How do you cover a patch of β-strands and adjoining loops where greasy side chains sit among charged and polar ones? Burying the greasy ones pays, but any polar group buried along with them gives up its water and needs a new partner. That is the problem posed here by the Holliday junction resolvase RusA, a prophage-encoded endonuclease from Agromyces.

The target sequence: MSDRWEPIVTFIVPGRPKPKGRPRFTKRGHAYTPQSTRDAEKQVVDLFELAAPLWEPTLEDVRLTLDVCFQHGRVADLDNVAKLISDALNGWAWVDDRQIRKLEVNGFENAGDRAGVVVSFAIYKGES

The starting binder, a 116-residue nanobody: EVKLVESGGGLVQPGGSLRLSCAASGSISDFYVVGWYRQTPGKQRDLVADILISGTTLYGDSVKGRFTISRDNTKNTVYLQMNSLKPEDTAVYYCYGIGPRNETYWGQGTQVTVSS

In silico complex, binder last:
């Protein structure tokens, strides 16, 4: 018996992989997300909507697979890149990020002009 | 413009094997994802298999354990090894690829028929 996963969509977020930025604070001490992080998350959502335009957020367990391709140098910040993608898709692909049962993140160096993040999203369909 | 051409389809008995090939007219290294879909008449296309730029492979439930996707960068070709074929595997098989701006390319399809 093994877990069954139904693949839903694969899409690419082009350009230099972007990590989740640190929270910023107002004068009153309220945390907020930096504009650069909000812009990157919006791009992810826009690309997801183009790839899966009729999708409603699922309540099923999720498998998220990320190939993070860097233009130059060493692979870095894989966990924060994954956090940006998962935070962006929360509420769009799935209801709650606690649904992510499996997360695979692979880093690649020296991708040149092929830098980007390949995003694959699947849902749990039970044991076979 | 990249064109994808499938080959290797045909008629096979249940339990048999076939190997599908997908040759790209442009550079297959420009694709972040290559893979296979299949379609039976009157139904939507089903995902058969993907191979990502990482080499990570993803399979549809009905083919997992029986089909294997691979790529040969030197031949600019993607393969689908199909073992333990069943009548339910009868379909037109389409090669596809996804480029860096999410542009999708499709082949013309190759017929696979599993029948005694």
């Amino acid at each position: 018996m093994s877990d069954r996963w139904e693949p839903i969509v694969t899409f690419i977020v082009p350009g230099r992989p972007k990590p989740k930025g640190r929270p910023r604070f107002t004068k009153r001490g309220h945390a907020y997300t930096p504009q650069s992080t909000r812009d990157a998350e919006k791009q992810v959502v826009d690309l997801f909507e183009l790839a899966a335009p009729l999708w409603e957020p699922t309540l099923e367990d999720v498998r998220l697979t990320l190939d993070v391709c860097f233009q130059h140098g060493r692979v870095a910040d894989l966990d924060n890149v994954a956090k940006l993608i998962s935070d962006a898709l929360n509420g769009w692909a799935w209801v709650d990020d606690r649904q992510i049962r499996k997360l695979e993140v692979n880093g690649f160096e020296n991708a040149g002009d092929r830098a980007g993040v390949v995003v694959s999203f699947a849902i749990y369909k039970g044991e076979s | 413009e990249v064109k994808l051409v499938e080959s290797g389809g045909g008629l096979v008995q249940p339990g048999g094997s076939l190997r599908l090939s997908c040759a790209a007219s442009g550079s297959i290294s420009d694709f972040y994802v290559v893979g296979w879909y299949r379609q039976t008449p009157g139904k939507q296309r089903d995902l058969v298999a993907d191979i990502l730029i990482s080499g990570t492979t993803l399979y549809g439930d009905s083919v997992k354990g029986r089909f294997t996707i691979s790529r040969d960068n030197t031949k600019n070709t993607v393969y689908l090894q199909m073992n333990s074929l069943k009548p339910e595997d009868t379909a037109v098989y389409y090669c596809y690829g996804i480029g860096p701006r999410n542009e999708t390319y499709w082949g013309q399809g190759t017929q696979v028929t599993v029948s005694s």

Every structure and every effect on binding here comes from a computational model, with nothing measured. Residues are numbered sequentially along each chain, without an antibody numbering scheme. Each mutant is made from, and compared with, the best design so far, which I call the parent sequence.

Start with S54P. The binder's S54, in CDR2, hydrogen bonds to target D67 and rests against D67 and F108. The binder bearing S54P is predicted to stick to the target worse than the parent sequence. The model cannot place it reliably, so there are no new contacts to read. Proline has neither a hydroxyl nor a backbone NH to offer D67, and it may also strain the loop.

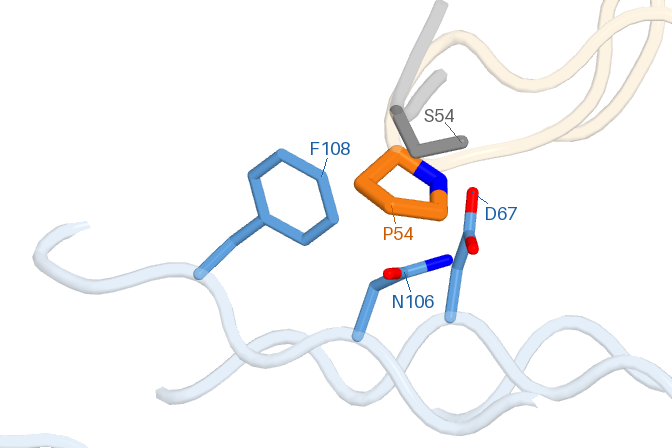
S54P, overlaid on the parent's pose near target D67, N106 and F108, with the old side chain gray, the new one orange and target residues blue. Dashes in these pictures mark polar contacts in a single prediction; the text counts only contacts that most of the models share.

S54Q replaces the same serine, next to D67 and F108, with a longer side chain that can still donate hydrogen bonds. The predicted affinity declines, and the pose is again uncertain. Being a donor is apparently not enough, perhaps because the amide reaches too far.

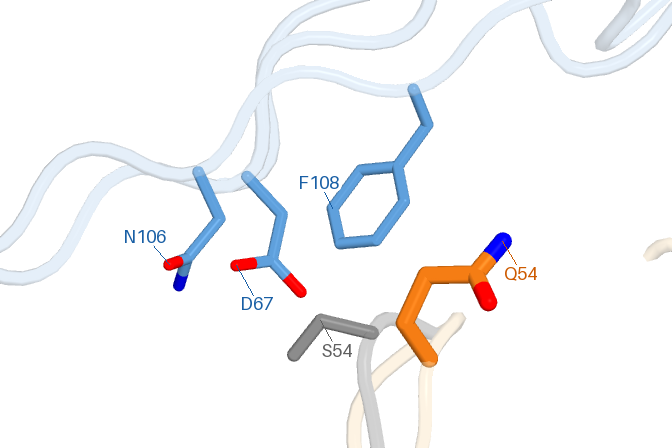
S54Q with target D67, N106 and F108.

S54R puts a positive charge where the serine meets the D67 carboxylate. This variant shows much poorer predicted binding, with no dependable pose. A salt bridge looks plausible on paper, but there may be no room for arginine.

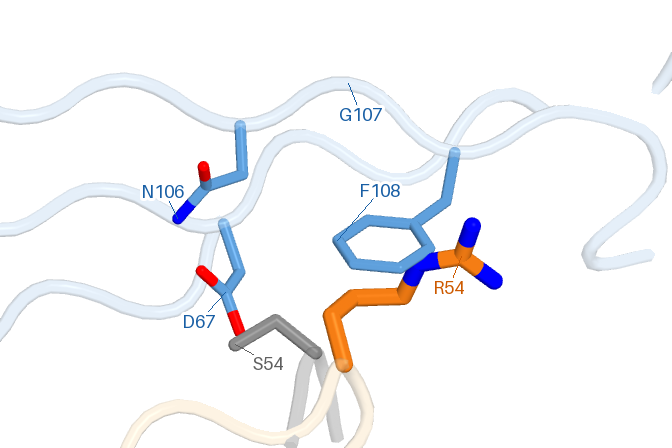
S54R on the parent's pose, with target D67, N106, G107 and F108.

S54D trades the hydroxyl that bonds to D67 for a short acidic group. This form is modelled to grip the target far less tightly and finds no settled position. Two carboxylates side by side would repel, probably adding to any crowding.

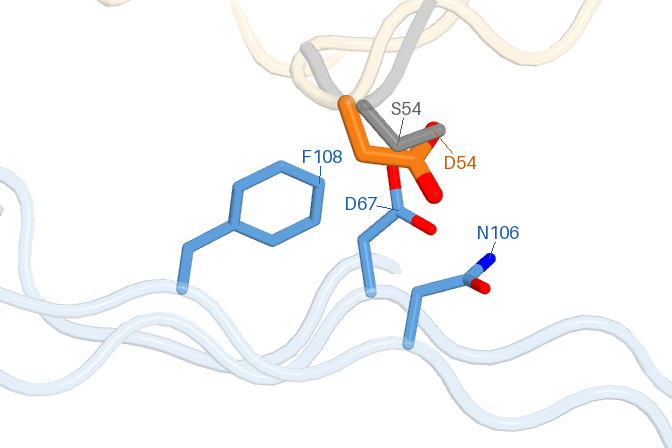
S54D on the parent's pose, with target D67, N106 and F108.

Y32L changes CDR1, where the binder's tyrosine lies against target I12, R114 and V118 and hydrogen bonds to the R114 backbone. It comes out as a worse predicted binder than the parent sequence, without a trustworthy pose. Leucine is greasy, but it lacks both the flat ring and the hydroxyl, and either loss could matter.

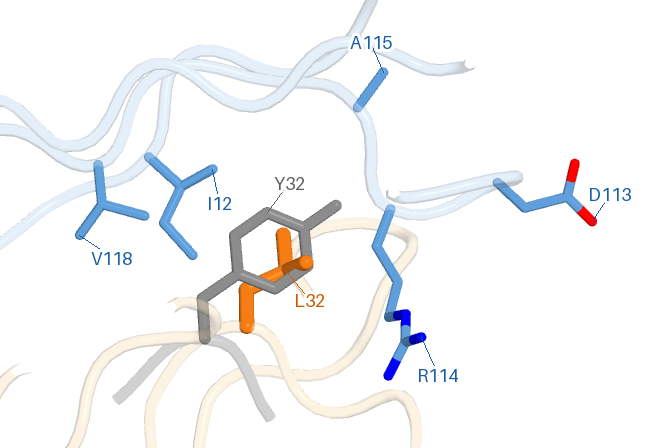
Y32L with target I12, D113, R114, A115 and V118.

S54T keeps the hydroxyl that serine offers D67 and adds a methyl group. The model places it below the parent sequence and leaves its pose unresolved. If even a methyl is unwelcome, the likely constraint is tight space or a loop shape that disfavors branching.

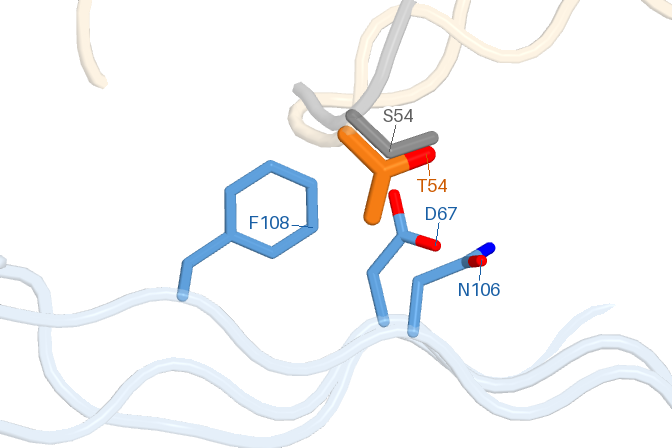
S54T on the parent's pose, with target D67, N106 and F108.

Y32S leaves a hydroxyl at position 32 but removes the ring that touches I12, R114 and V118. The binder is predicted to stick less well than the parent sequence, and no convincing complex emerges. Serine is presumably too short to cover that surface or to reach the tyrosine's bonding partner.

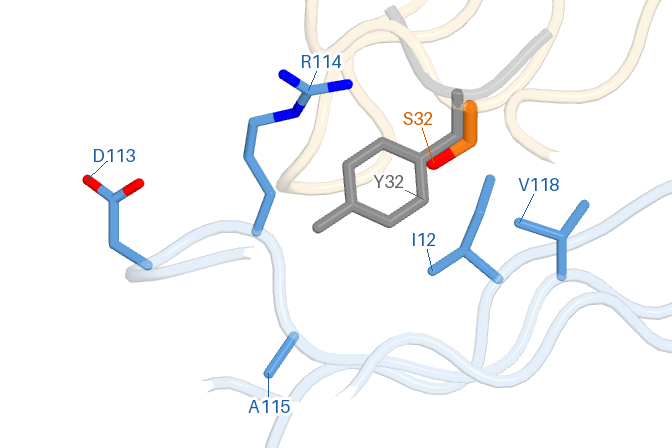
Y32S on the parent's pose, with target I12, D113, R114, A115 and V118.

V33Q+N102R changes two loops. The binder's V33, in CDR1, only grazes target T10 and V118, while N102, in CDR3, leans on target I12 and hydrogen bonds to its backbone. The computed affinity falls sharply, and the pose cannot be trusted. Glutamine might crowd the interface, or arginine might forfeit the backbone bond, but this mutant cannot separate the two.

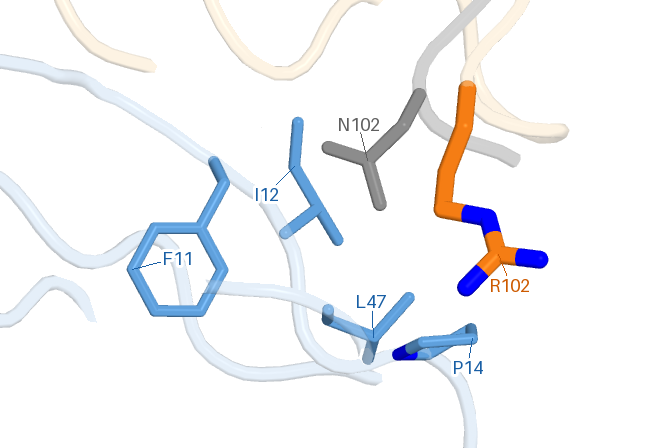
The N102R mutation of the double mutant on the parent's pose, with target F11, I12, P14 and L47.

Y32F keeps the ring that contacts I12, R114 and V118 and removes the hydroxyl. The variant shows much better predicted binding and becomes the parent sequence. The hydrogen bond to R114 is gone, but F32 retains all three packing partners and adds C69, A115 and G116. Elsewhere, binder I53 reaches target C69, S54 touches target N106, and framework D61 gains a backbone hydrogen bond to target E6. My reading is that the ring is what this spot needs, and that it seats better without a hydroxyl to accommodate. A modelled hydrogen bond is not always worth keeping.

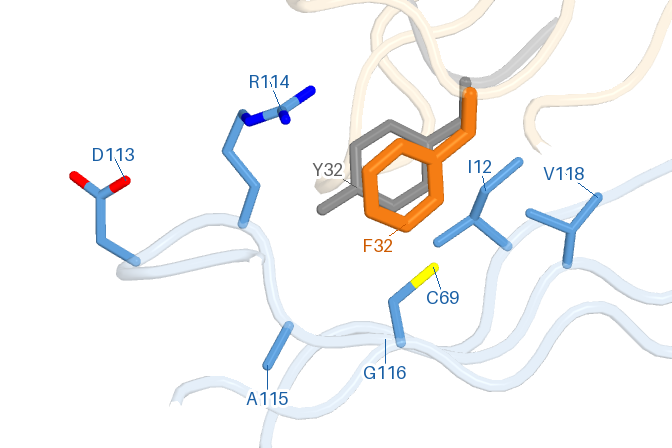
Y32F with target I12, C69, R114, A115, G116 and V118.

L58K adds a charge in CDR2, where the binder's leucine just brushes target P7, T10, R63 and S120. This form is predicted to grip less tightly, so the leucine stays. K58 touches and hydrogen bonds to target T65, but it also lies close to the positive R63. Meanwhile binder R101 ends up near target R114, S29 loses its backbone bond to R114, and I53 comes away from D67 and C69. Repulsion and lost contacts seem to outweigh the new bond.

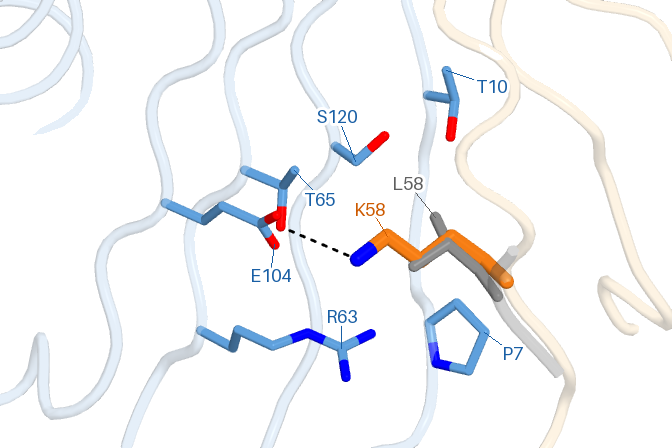
L58K with target P7, T10, R63, T65 and S120.

N102Y puts an aromatic ring in place of the asparagine that touches target I12 and bonds to its backbone. It is predicted to be about as good a binder as the parent sequence and is not carried forward. Y102 lies against I12 and P14, and now hydrogen bonds to the backbones of target G15 and A115. Binder I53 gains contact with R114, while F32 loses G116. It looks like an even trade, and it shows that position 102 can take a large side chain.

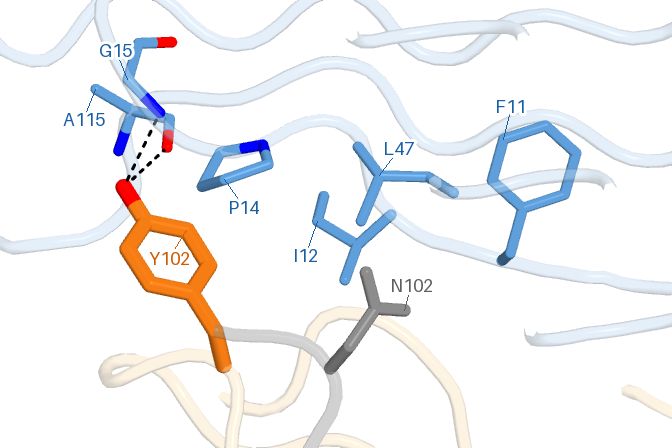
N102Y with target I12, P14, G15 and A115.

S29G strips the side chain from a CDR1 residue whose backbone hydrogen bonds to target R114. The model rates it roughly level with the parent sequence, which stays unchanged. G29 hardly meets R114, binder I53 loses D67 and C69, and S54 loses N106. Those contacts seem to be dispensable, at least in this setting.

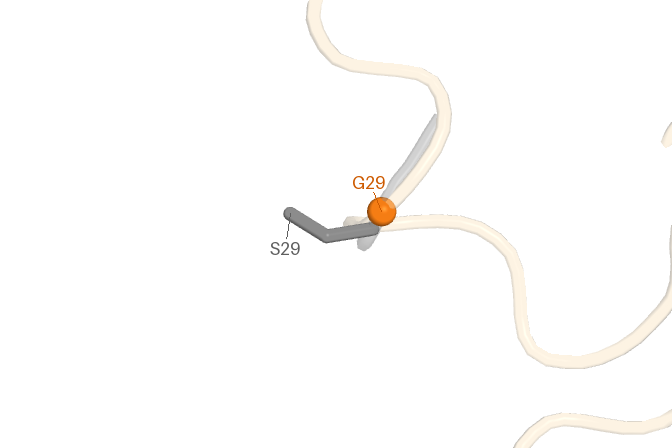
S29G, with no target residue close enough to be drawn.

F32Q swaps in an amide for the ring that sits among target I12, C69, R114, A115, G116 and V118. The binder is expected to stick far worse than the parent sequence, and it has no reliable pose. A flexible polar group is probably a poor cover for this largely nonpolar patch. Together with leucine and serine, this points to a need for an aromatic ring.

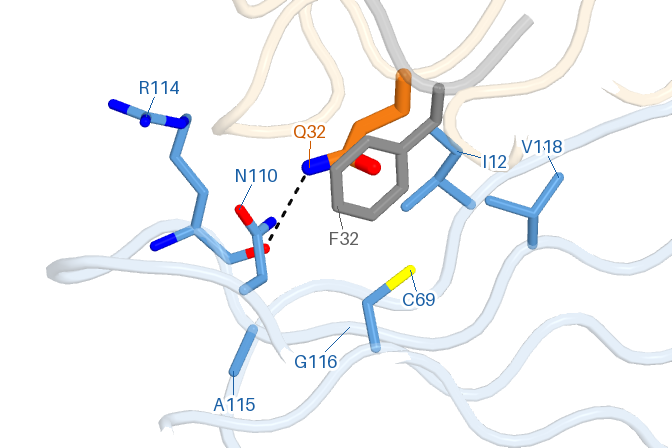
F32Q with target I12, C69, R114, A115, G116 and V118.

S54G removes the serine side chain. In the current parent, S54 hydrogen bonds to D67 through both backbone and side chain and touches N106 and F108. The predicted affinity improves, and S54G joins Y32F in the parent sequence. G54 keeps only the backbone bond to D67, and binder I53 loses its contact with D67 too, so the contacts alone don't explain the gain. Glycine may let the loop turn more comfortably against the strands. That would fit the setbacks with proline, glutamine, arginine, aspartate and threonine, all larger than serine, although those mutants still had Y32.

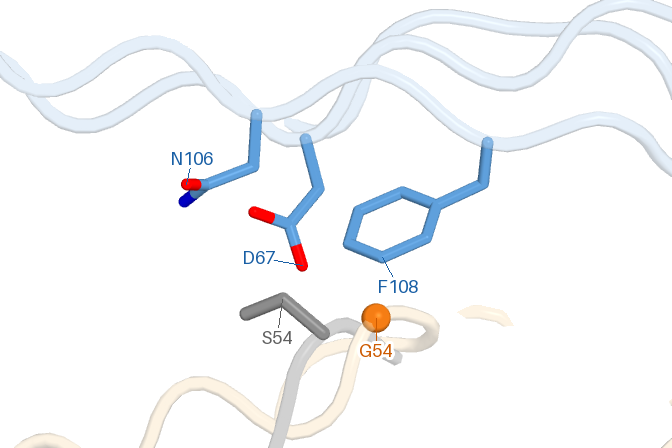
S54G with target D67, N106 and F108.

P100I+R101Y alters neighboring CDR3 residues. The binder's P100 rests on target R114, and R101 makes only glancing contact with target P14. The variant shows better predicted binding, and both mutations enter the parent sequence. I100 now touches P14 as well as R114, and Y101 lies against P14. Covering the proline with nonpolar surface could help, as could removing a positive charge from the neighborhood of R114 or freeing the loop backbone. Neither mutation is tested alone, so the credit belongs to the pair.

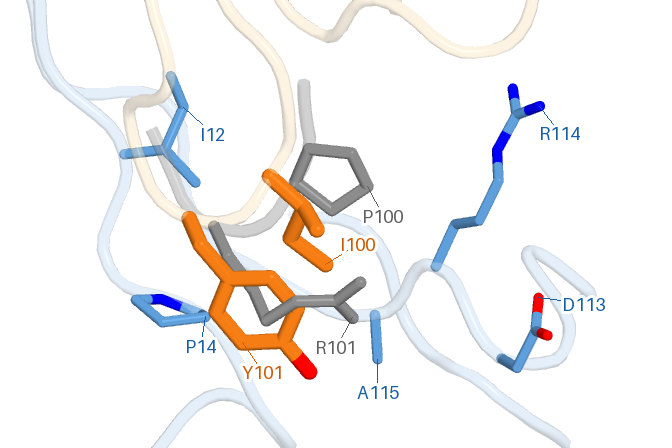
P100I+R101Y with target I12, P14, D113, R114 and A115.

V33F enlarges the CDR1 valine, which in this parent packs against target T10. This form is computed to grip far less tightly and cannot be placed with confidence. The ring is probably too bulky for the space, or it disturbs the binder's own packing. Size might also matter in V33Q+N102R, though that remains unproven.

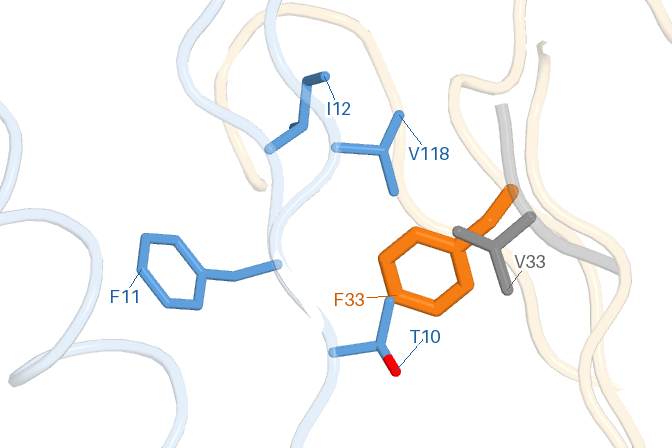
V33F with target T10, F11, I12 and V118.

I28L reshapes a CDR1 side chain that has no consistent contact with the target. The prediction makes it about as good a binder as the parent sequence, and it is not kept. L28 makes no lasting contact either, as you might expect of a conservative swap outside the interface.

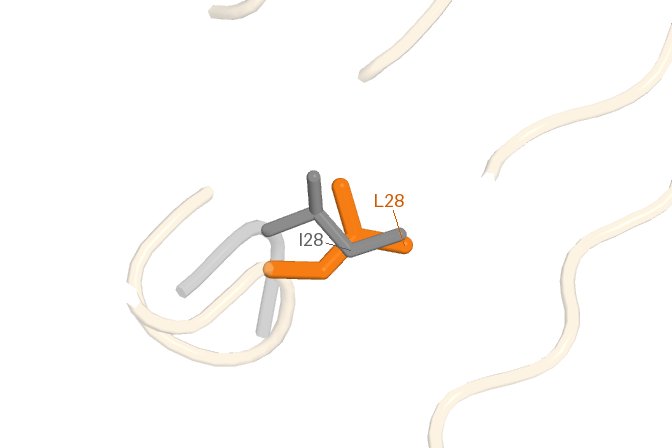
I28L, with no target residue near enough to appear.

The best design overall is Y32F+S54G+P100I+R101Y. Its predicted binding is far better than that of the starting nanobody, and the model is confident about its interface.

Its sequence: EVKLVESGGGLVQPGGSLRLSCAASGSISDFFVVGWYRQTPGKQRDLVADILIGGTTLYGDSVKGRFTISRDNTKNTVYLQMNSLKPEDTAVYYCYGIGIYNETYWGQGTQVTVSS

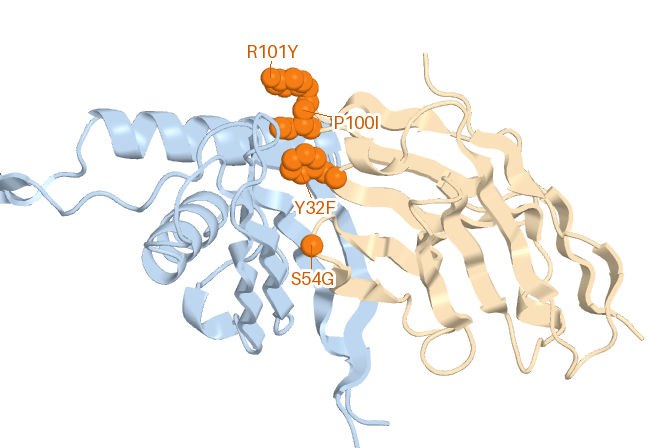
The whole final complex, with the target pale blue, the binder pale orange and the side chains that differ from the start as orange spheres.

So what does this target want? The predictions favor an aromatic ring at binder position 32, with phenylalanine the best of those tried, set against target I12, R114, G116 and V118. CDR3 extends that cover: I98 and N102 lie on I12, and the I100 and Y101 pair on P14. Position 102 does about equally well with asparagine or tyrosine, each of which bonds to the target's backbone. In CDR2, glycine is favored at 54, with its backbone bonded to target D67, while L52 packs against D67 and V118. Position 33 is best left as the compact valine on target T10.

Polar contacts complete the modelled interface, though most are untested by mutation. Binder D30 forms a salt bridge with target R114, D50 hydrogen bonds to T10, and T56 to D67 and N106. From the framework, D61 pairs with target R4 and L47 rests on P7. Two like-charge approaches remain, binder D61 near target E6 and binder K64 near target R63.

The predictions argue against a non-aromatic residue at 32, anything larger than serine at 54 (especially if charged), a bulky ring at 33, and a positive charge at 58 beside target R63. On this surface they favor a good fit, even at the cost of a side-chain hydrogen bond.